Engineer: The target is an N-acetyltransferase domain-containing protein from Actinocatenispora: MSDRLRLDEVVATDADRLYAALTDPAMSDETRSPFRSLAGTTLWVGHRVDDRDSHGLCSYLLRDRDTGELVGVCGVRLGQAAAEPELGYRIAARYRRRGLATEAAAAVVDECRNAGLRRVWASIRPDNIASRRVVEQLGMRLAATDQDNSGPLHRYTVEL

The starting design is a 91-residue minibinder: MSEEERRRRRLRARLEILRARLRAALERDGDGSPVARRLFREIEFLIDAPPEDEEDYLFLIRVIEIMLEHLSRGLDPDRFYDAIYREDEFD

Modelled complex:
């Protein structure tokens, strides 16, 4: 449950509206964001619908309760290495820095707890200060480190 | 013909080469992966739709390059979505 946001399950027909809301002209070419293109957004939506249908793991459109405007997405996917839920979110640029990522992620983590899941993971680059604050506010702790072609990756977790 | 249209034709040709390389690589290394099968099928659908914007071509090229690199390192095809989305799920 979220005070400022309504969470609506992502469905196959959401690709165009997600692309319109989440694409950001200032995105670096170095990002691998699916929301950089309609094809990428379409692929992302298909993946999230499949996770729901196959594993019961949901991702949500985030809508402002007052205006109905699409603010972003938040949810869990099946984490491939641990086979456990992995948290992710994306807030549209104009809505960032208002605590909405934390509010959405807290609602999703509470849903996972109420469903009886044992824990939730998040993978965050060390220099992503904003997302480190989000997971720390959720009570997640650093549990592992990893390395890939883009540098270090820190894995956070919380027991539910 | 506009410069943008000429660029799209070049990107289309590159994408087709990459599609063929990925198909061959998956036949060798991804045959038993439901994730790889579904993802490749979705990629082929998007290629054949076809894309009209340069960003769509660039995205599909990059995804295929990530998948090919993933396979070349002997990594598990069931982890393709981790490789594709790791950096983009947090902002």
């Amino acid at each position: 449950m979220s005070d400022r946001l309504r969470l609506d399950e992502v469905v196959a027909t959401d690709a165009d509206r997600l692309y319109a809301a989440l694409t950001d002209p200032a995105m670096s070419d170095e990002t691998r964001s699916p929301f950089r293109s309609l094809a990428g957004t379409t692929l992302w939506v298909g993946h999230r619908v499949d996770d729901r249908d196959s594993h019961g793991l949901c991702s949500y459109l985030l809508r402002d309760r007052d205006t109905g405007e699409l603010v972003g997405v938040c949810g869990v996917r099946l984490g491939q290495a641990a086979a456990e839920p992995e948290l992710g979110y994306r807030i549209a640029a104009r809505y960032r820095r208002r605590g909405l990522a934390t509010e959405a992620a807290a609602a999703v983590v509470d849903e996972c707890r109420n469903a009886g899941l044992r824990r939730v993971w998040a993978s965050i680059r060390p220099d992503n200060i904003a997302s480190r604050r989000v997971v720390e506010q959720l009570g997640m702790r650093l549990a592992a480190t990893d390395q890939d072609n883009s540098g270090p990756l820190h894995r956070y977790t919380v027991e539910l | 013909m506009s410069e943008e249209e000429r660029r799209r034709r070049r990107l289309r040709a590159r994408l087709e080469i990459l599609r063929a390389r990925l198909r061959a690589a998956l036949e060798r290394d991804g045959d038993g992966s439901p994730v790889a099968r579904r993802l490749f099928r979705e990629i082929e659908f998007l290629i054949d739709a076809p894309p009209e914007d340069e960003e769509d071509y660039l995205f599909l090229i990059r995804v295929i390059e990530i998948m090919l690199e993933h396979l070349s390192r002997g990594l598990d095809p069931d982890r393709f979505y981790d490789a594709i989305y790791r950096e983009d799920e947090f902002d």

How does it sit?

Analyst: The structures and outcomes here are all computed by a structural model, so they are plausible but unmeasured. The binder's second and third helices lie against a helical stretch of the target, with binder Leu39, Glu42, Leu46 and Phe59 gathered around target Leu43. Binder Arg38 pairs with target Asp50, and binder Asp56 hydrogen-bonds to the backbone of target Leu38 and Ala39. The fourth helix meets target His47, Arg77 and Gln80, and the tail beyond it reaches target Tyr89 and Arg96.

Engineer: What happens with Phe90Pro and Asp91Asn together, at the tip of that tail?

Analyst: The candidate comes out behind in the prediction. Binder Phe90 rests against target Tyr89 and Ser131, and binder Asp91 forms a salt bridge with target Arg96. With both replaced, the model cannot place the binder reliably. Proline restricts the backbone and asparagine removes a charge, but their effects cannot be separated.

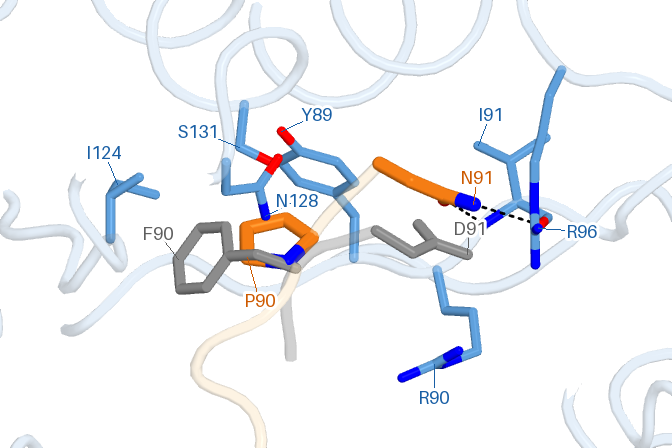
Phe90Pro and Asp91Asn near target Tyr89, Arg96 and Ser131, with old side chains in gray, new ones in orange and target residues in blue. In every panel, a dashed line is a polar contact in that particular model; some don't hold up in repeat predictions, and the text doesn't count them.

Engineer: And Arg38Leu, in the second helix?

Analyst: Predicted binding is weaker. The arginine's salt bridge to target Asp50 goes, and leucine finds no lasting contact. Binder Ile43 picks up target Leu43, but binder Arg86 loses its pairing with target Asp148. A hydrocarbon side chain is probably a poor neighbour for the carboxylate of target Asp50.

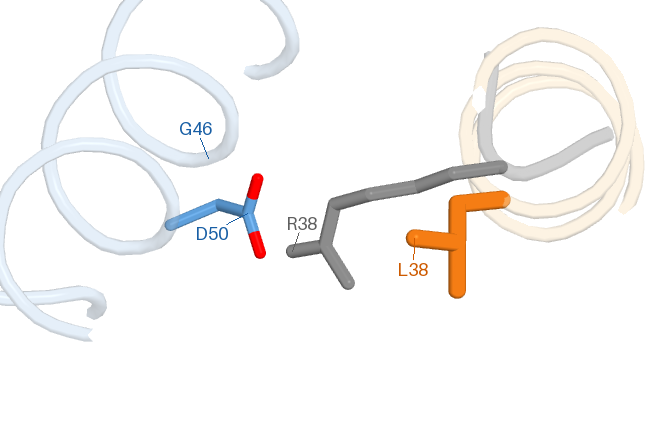
Arg38Leu with target Gly46 and Asp50.

Engineer: What about Phe90Arg in the tail?

Analyst: Computed binding is about level. The binder adopts a different pose, in which the arginine only grazes target Arg97 and the ring's contacts with target Tyr89 and Ser131 are gone. Because the pose changes, this says little about the phenylalanine's own pocket. The starting design remains the working design.

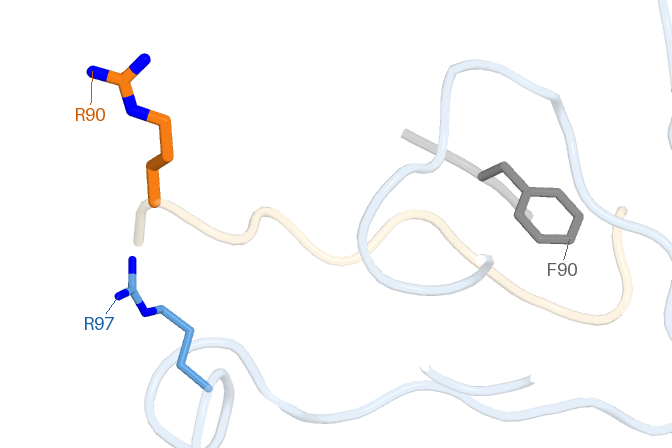
Phe90Arg near target Arg97, with the old binder laid onto the new pose.

Engineer: How does Asp78Ala fare, in the loop before the fourth helix?

Analyst: It makes no real difference to the prediction, and is not kept. Aspartate and alanine both just brush target Gln80. Elsewhere, binder Leu60 gains contact with target Ala39 while binder Glu42 leaves target Leu43. The charge at position 78 seems dispensable.

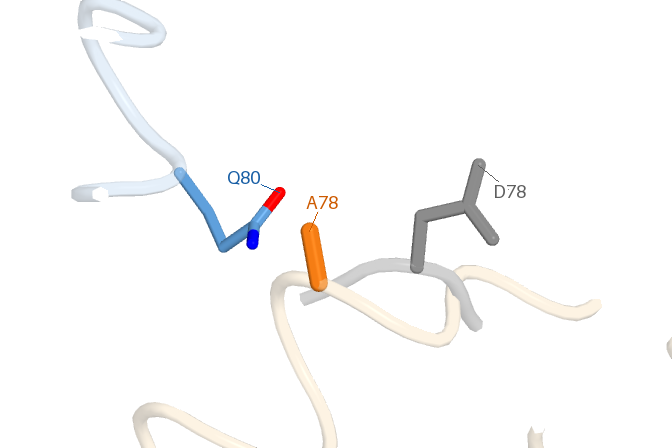
Asp78Ala beside target Gln80.

Engineer: And Glu69Lys, a charge reversal in the third helix?

Analyst: Predicted binding is essentially unchanged, so the glutamate stays. It only skims target Asn149, and lysine has no steady partner. The position is probably too peripheral for its charge to matter much.

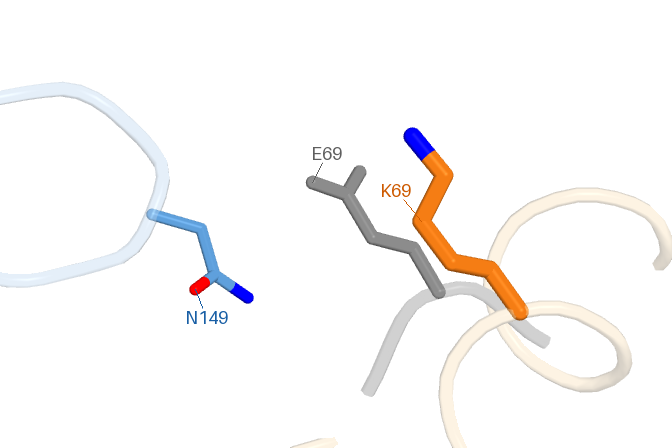
Glu69Lys near target Asn149.

Engineer: What does Glu42Leu do in the second helix?

Analyst: It brings a large predicted loss. Glutamate lies against target Leu43, and with leucine the model finds no dependable placement for the binder. Leucine against leucine sounds attractive, but this position may need a polar end as well as a surface to pack with.

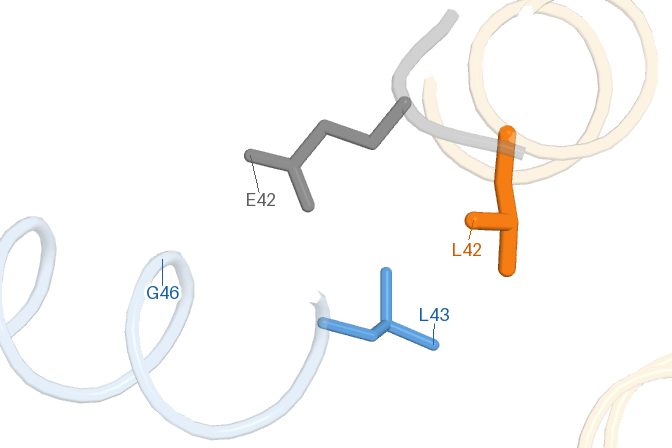
Glu42Leu near target Leu43 and Gly46, with the variant laid onto the earlier design's pose.

Engineer: How about Asp56Ser, in the third helix?

Analyst: This candidate is expected to be a much stronger binder, and becomes the working design. Serine keeps what aspartate has: hydrogen bonds to the backbone of target Leu38 and Ala39, and packing against Ala39. Around it, binder Glu55 now meets target Ser37 and binder Leu60 meets target Ala39. Farther off, binder Asp82 hydrogen-bonds to the backbone of target Gln80. A small, neutral hydroxyl plausibly makes the same bonds without the cost of stripping water from a charge, and lets the helix settle closer.

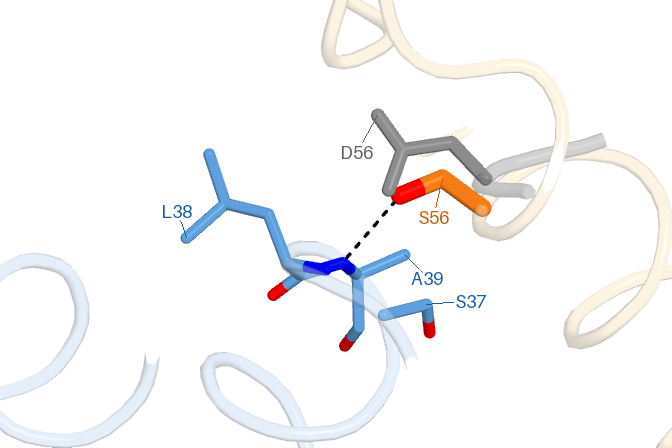
Asp56Ser with target Ser37, Leu38 and Ala39.

Engineer: With Ser56 in place, what about Asp78Phe?

Analyst: Computed binding goes down sharply. The aspartate only brushes target Gln80, yet with phenylalanine the binder has no reliable pose. Since alanine is tolerated in the starting design, the bulky ring is a likelier cause than the missing charge.

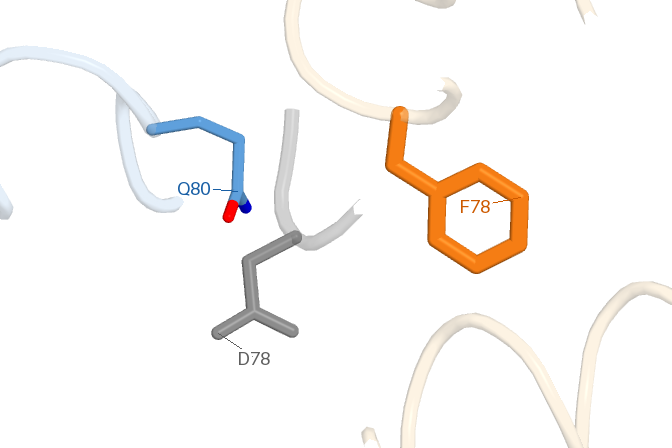
Asp78Phe near target Gln80, with the variant laid onto the earlier design's pose.

Engineer: And Asp53His, in the loop leading into the third helix?

Analyst: That is a predicted loss. Aspartate lightly touches target Tyr19, Ser37 and Leu38, whereas histidine holds no contact, and the distant salt bridge from binder Arg86 to target Asp148 disappears. Aspartates often stabilize the start of a helix, which might matter here, but the contacts do not settle it.

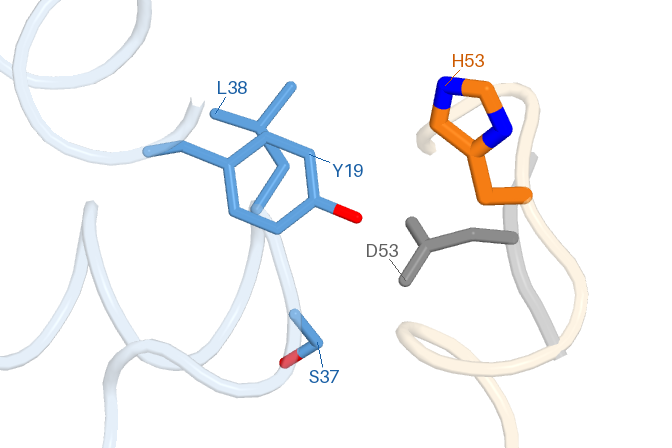
Asp53His near target Tyr19, Ser37 and Leu38.

Engineer: What does Glu42His give?

Analyst: It comes out ahead in the prediction and joins Ser56 in the working design. Histidine keeps the packing on target Leu43, extends it to target Gly46, and hydrogen-bonds to target Asp50. In the tail, binder Phe90 also gains target Gly88. The flat, polar ring seems to suit both the nonpolar surface and the acid beside it. Glutamate would tend to repel that acid, and leucine cannot hydrogen-bond to it.

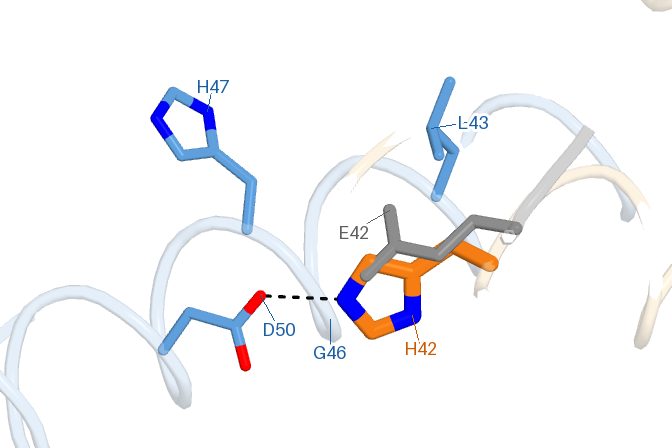
Glu42His with target Leu43, Gly46, His47 and Asp50.

Engineer: How does Phe90Arg behave in this background?

Analyst: Here it is expected to be a weaker binder, and is dropped. Phenylalanine sits against target Gly88, Tyr89, Ile124 and Ser131. Arginine instead forms a salt bridge with target Asp29 and a backbone-to-backbone hydrogen bond with target Ile91, while lying against target Arg90 and Arg96. The new bonds may not repay the lost aromatic packing and the nearby positive charges.

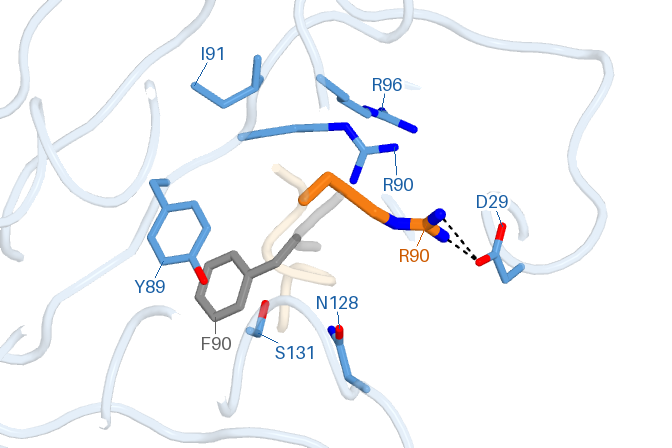
Phe90Arg among target Asp29, Tyr89, Arg90, Ile91, Arg96 and Ser131.

Engineer: And Arg38Ser together with Phe90Arg?

Analyst: Predicted binding is stronger, and both mutations enter the working design. Binder Arg38 only packs against target Asp50 at this stage, whereas serine hydrogen-bonds to it. Binder Arg90 again leaves the phenylalanine's site, lies against target Arg90 and Arg96 and bonds to the backbone of target Ile91, but its salt bridge is now with target Glu30. Binder Asp91 gains target Ala101 and Val134.

This candidate differs from the previous one only by Ser38, so serine helps when the binder has Arg90, perhaps by giving target Asp50 a compact polar partner alongside binder His42. Whether serine would do as well with Phe90 is unknown.

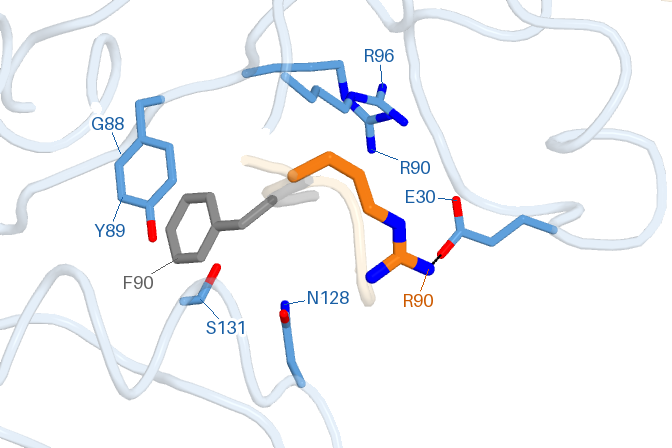
Phe90Arg in the double mutant, with target Glu30, Tyr89, Arg90 and Arg96.

Engineer: What about Tyr85Leu, just after the fourth helix?

Analyst: The prediction stays about even, and tyrosine is retained. Leucine keeps the packing on target Pro34 and Trp44 and adds target Leu43, although binder Asp88 loses its backbone hydrogen bond to target Arg90. This patch appears to accept aliphatic and aromatic side chains alike.

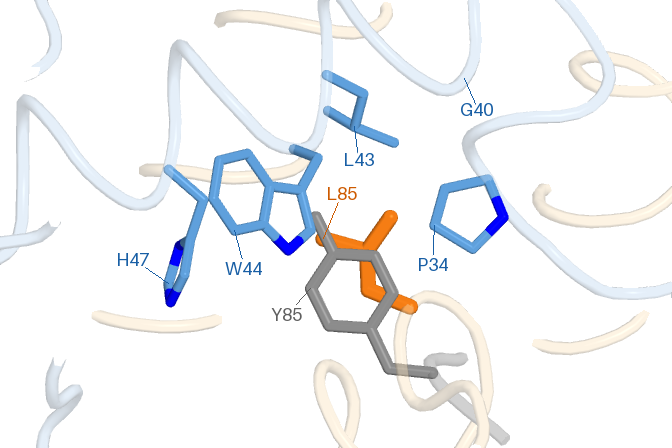
Tyr85Leu with target Pro34, Leu43 and Trp44.

Engineer: And Arg62His in the third helix, with Asp82Glu in the fourth?

Analyst: Together they give neither a predicted gain nor a loss, and are not carried forward. Histidine removes a positive charge from beside target Arg32, which it only grazes. Glutamate still packs on target Gln80, but lacks the aspartate's salt bridge to target Arg77 and its backbone hydrogen bond to Gln80. Binder Asp88 gains a salt bridge with target Arg125. These effects may cancel, though neither mutation is seen alone.

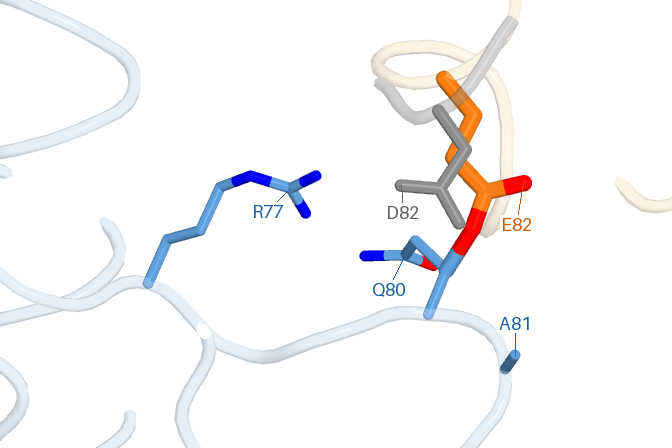
Asp82Glu with target Arg77, Gln80 and Ala81.

Engineer: What does Arg8Leu do in the first helix?

Analyst: The candidate falls far behind in the prediction. Neither side chain has a steady contact with the target, yet the tail loosens: binder Asp88 and Arg90 lose their backbone hydrogen bonds to target Arg90 and Ile91. A new salt bridge from binder Arg41 to target Asp50 does not compensate. The effect may pass through the binder's own fold, as no direct contact explains it.

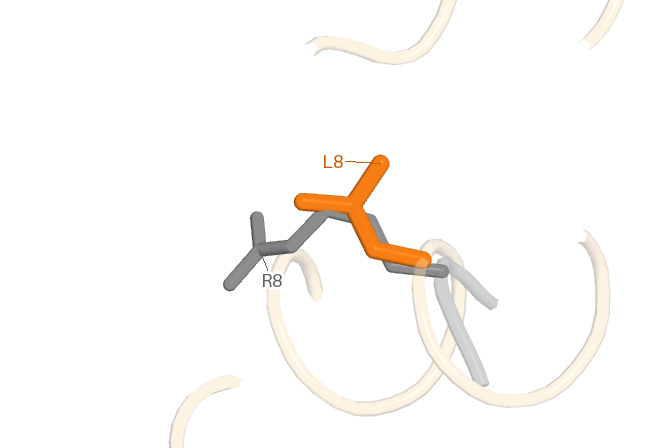
Arg8Leu, with no target residue close enough to be drawn.

Engineer: And Arg79Gly, in the loop before the fourth helix?

Analyst: Predicted binding is much weaker. Arginine lies along target Gln80 and Ala81, while glycine scarcely reaches Gln80. Removing the side chain takes away that packing, and probably also makes the loop more flexible just where it meets the target.

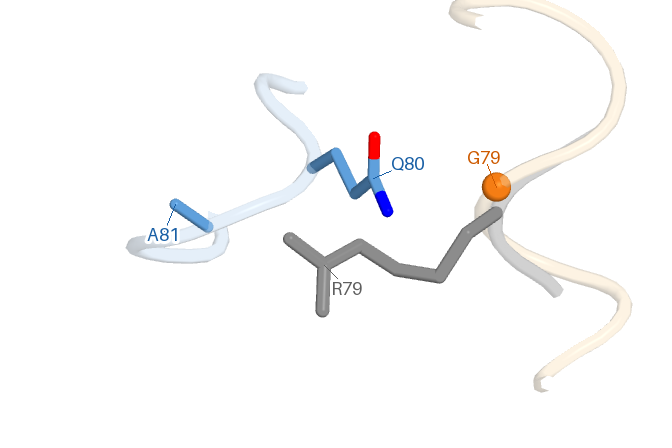
Arg79Gly beside target Gln80 and Ala81.

Engineer: How about Asp29Leu, in the binder's first helix?

Analyst: Computed binding holds steady, and the working design stays as it is. Neither residue keeps a contact with the target, which fits the lack of effect.

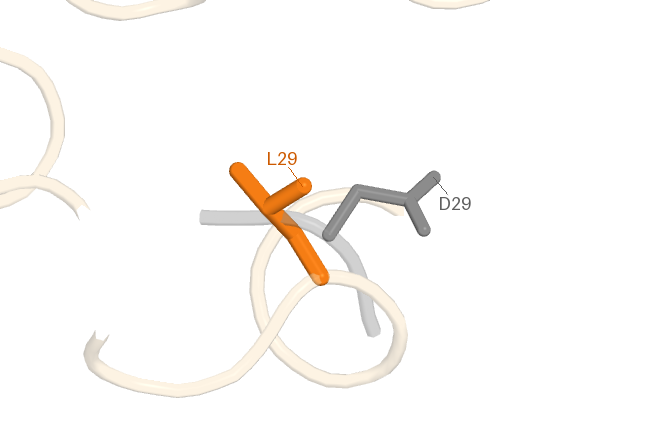
Asp29Leu, with no target residue near enough to be shown.

Engineer: Which design is best overall?

Analyst: The one carrying Arg38Ser, Glu42His, Asp56Ser and Phe90Arg. It is expected to be a much stronger binder than the start, and the model is confident in its interface.

Its sequence is: MSEEERRRRRLRARLEILRARLRAALERDGDGSPVARSLFRHIEFLIDAPPEDEESYLFLIRVIEIMLEHLSRGLDPDRFYDAIYREDERD

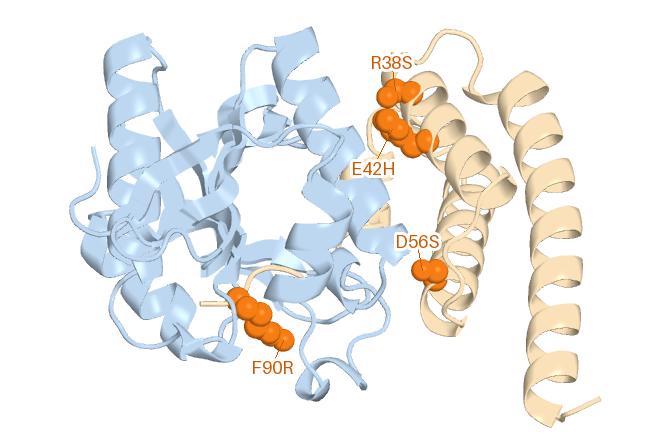
The whole final complex, with the target in pale blue, the binder in pale orange and the side chains that differ from the start as orange spheres.

Engineer: So what does this target want from a binder?

Analyst: The predictions favor nonpolar packing with well-placed polar groups around it. Binder Leu39, Leu46, Phe59 and Leu60 cover the target's helical surface from Ala39 to Leu43. Beside them, position 56 does best with a small, neutral hydrogen-bonding side chain against the backbone of target Leu38 and Ala39. Near target Asp50, the favored residues are polar: histidine at binder position 42 and, at least alongside binder Arg90, serine at 38. Leucine is disfavored at both.

Farther along, binder Arg79 supplies packing against target Gln80 and Ala81, and binder Asp82 pairs with target Arg77. Position 85 takes tyrosine or leucine against target Pro34 and Trp44. The tail bonds along the target strand at Arg90 and Ile91, but arginine at binder position 90 comes out ahead only in company with Ser38.

The predictions argue against a bulky ring at binder position 78, glycine at 79, histidine at 53, and Pro90 combined with Asn91. They also favor keeping binder Arg8, even though it makes no steady contact with the target.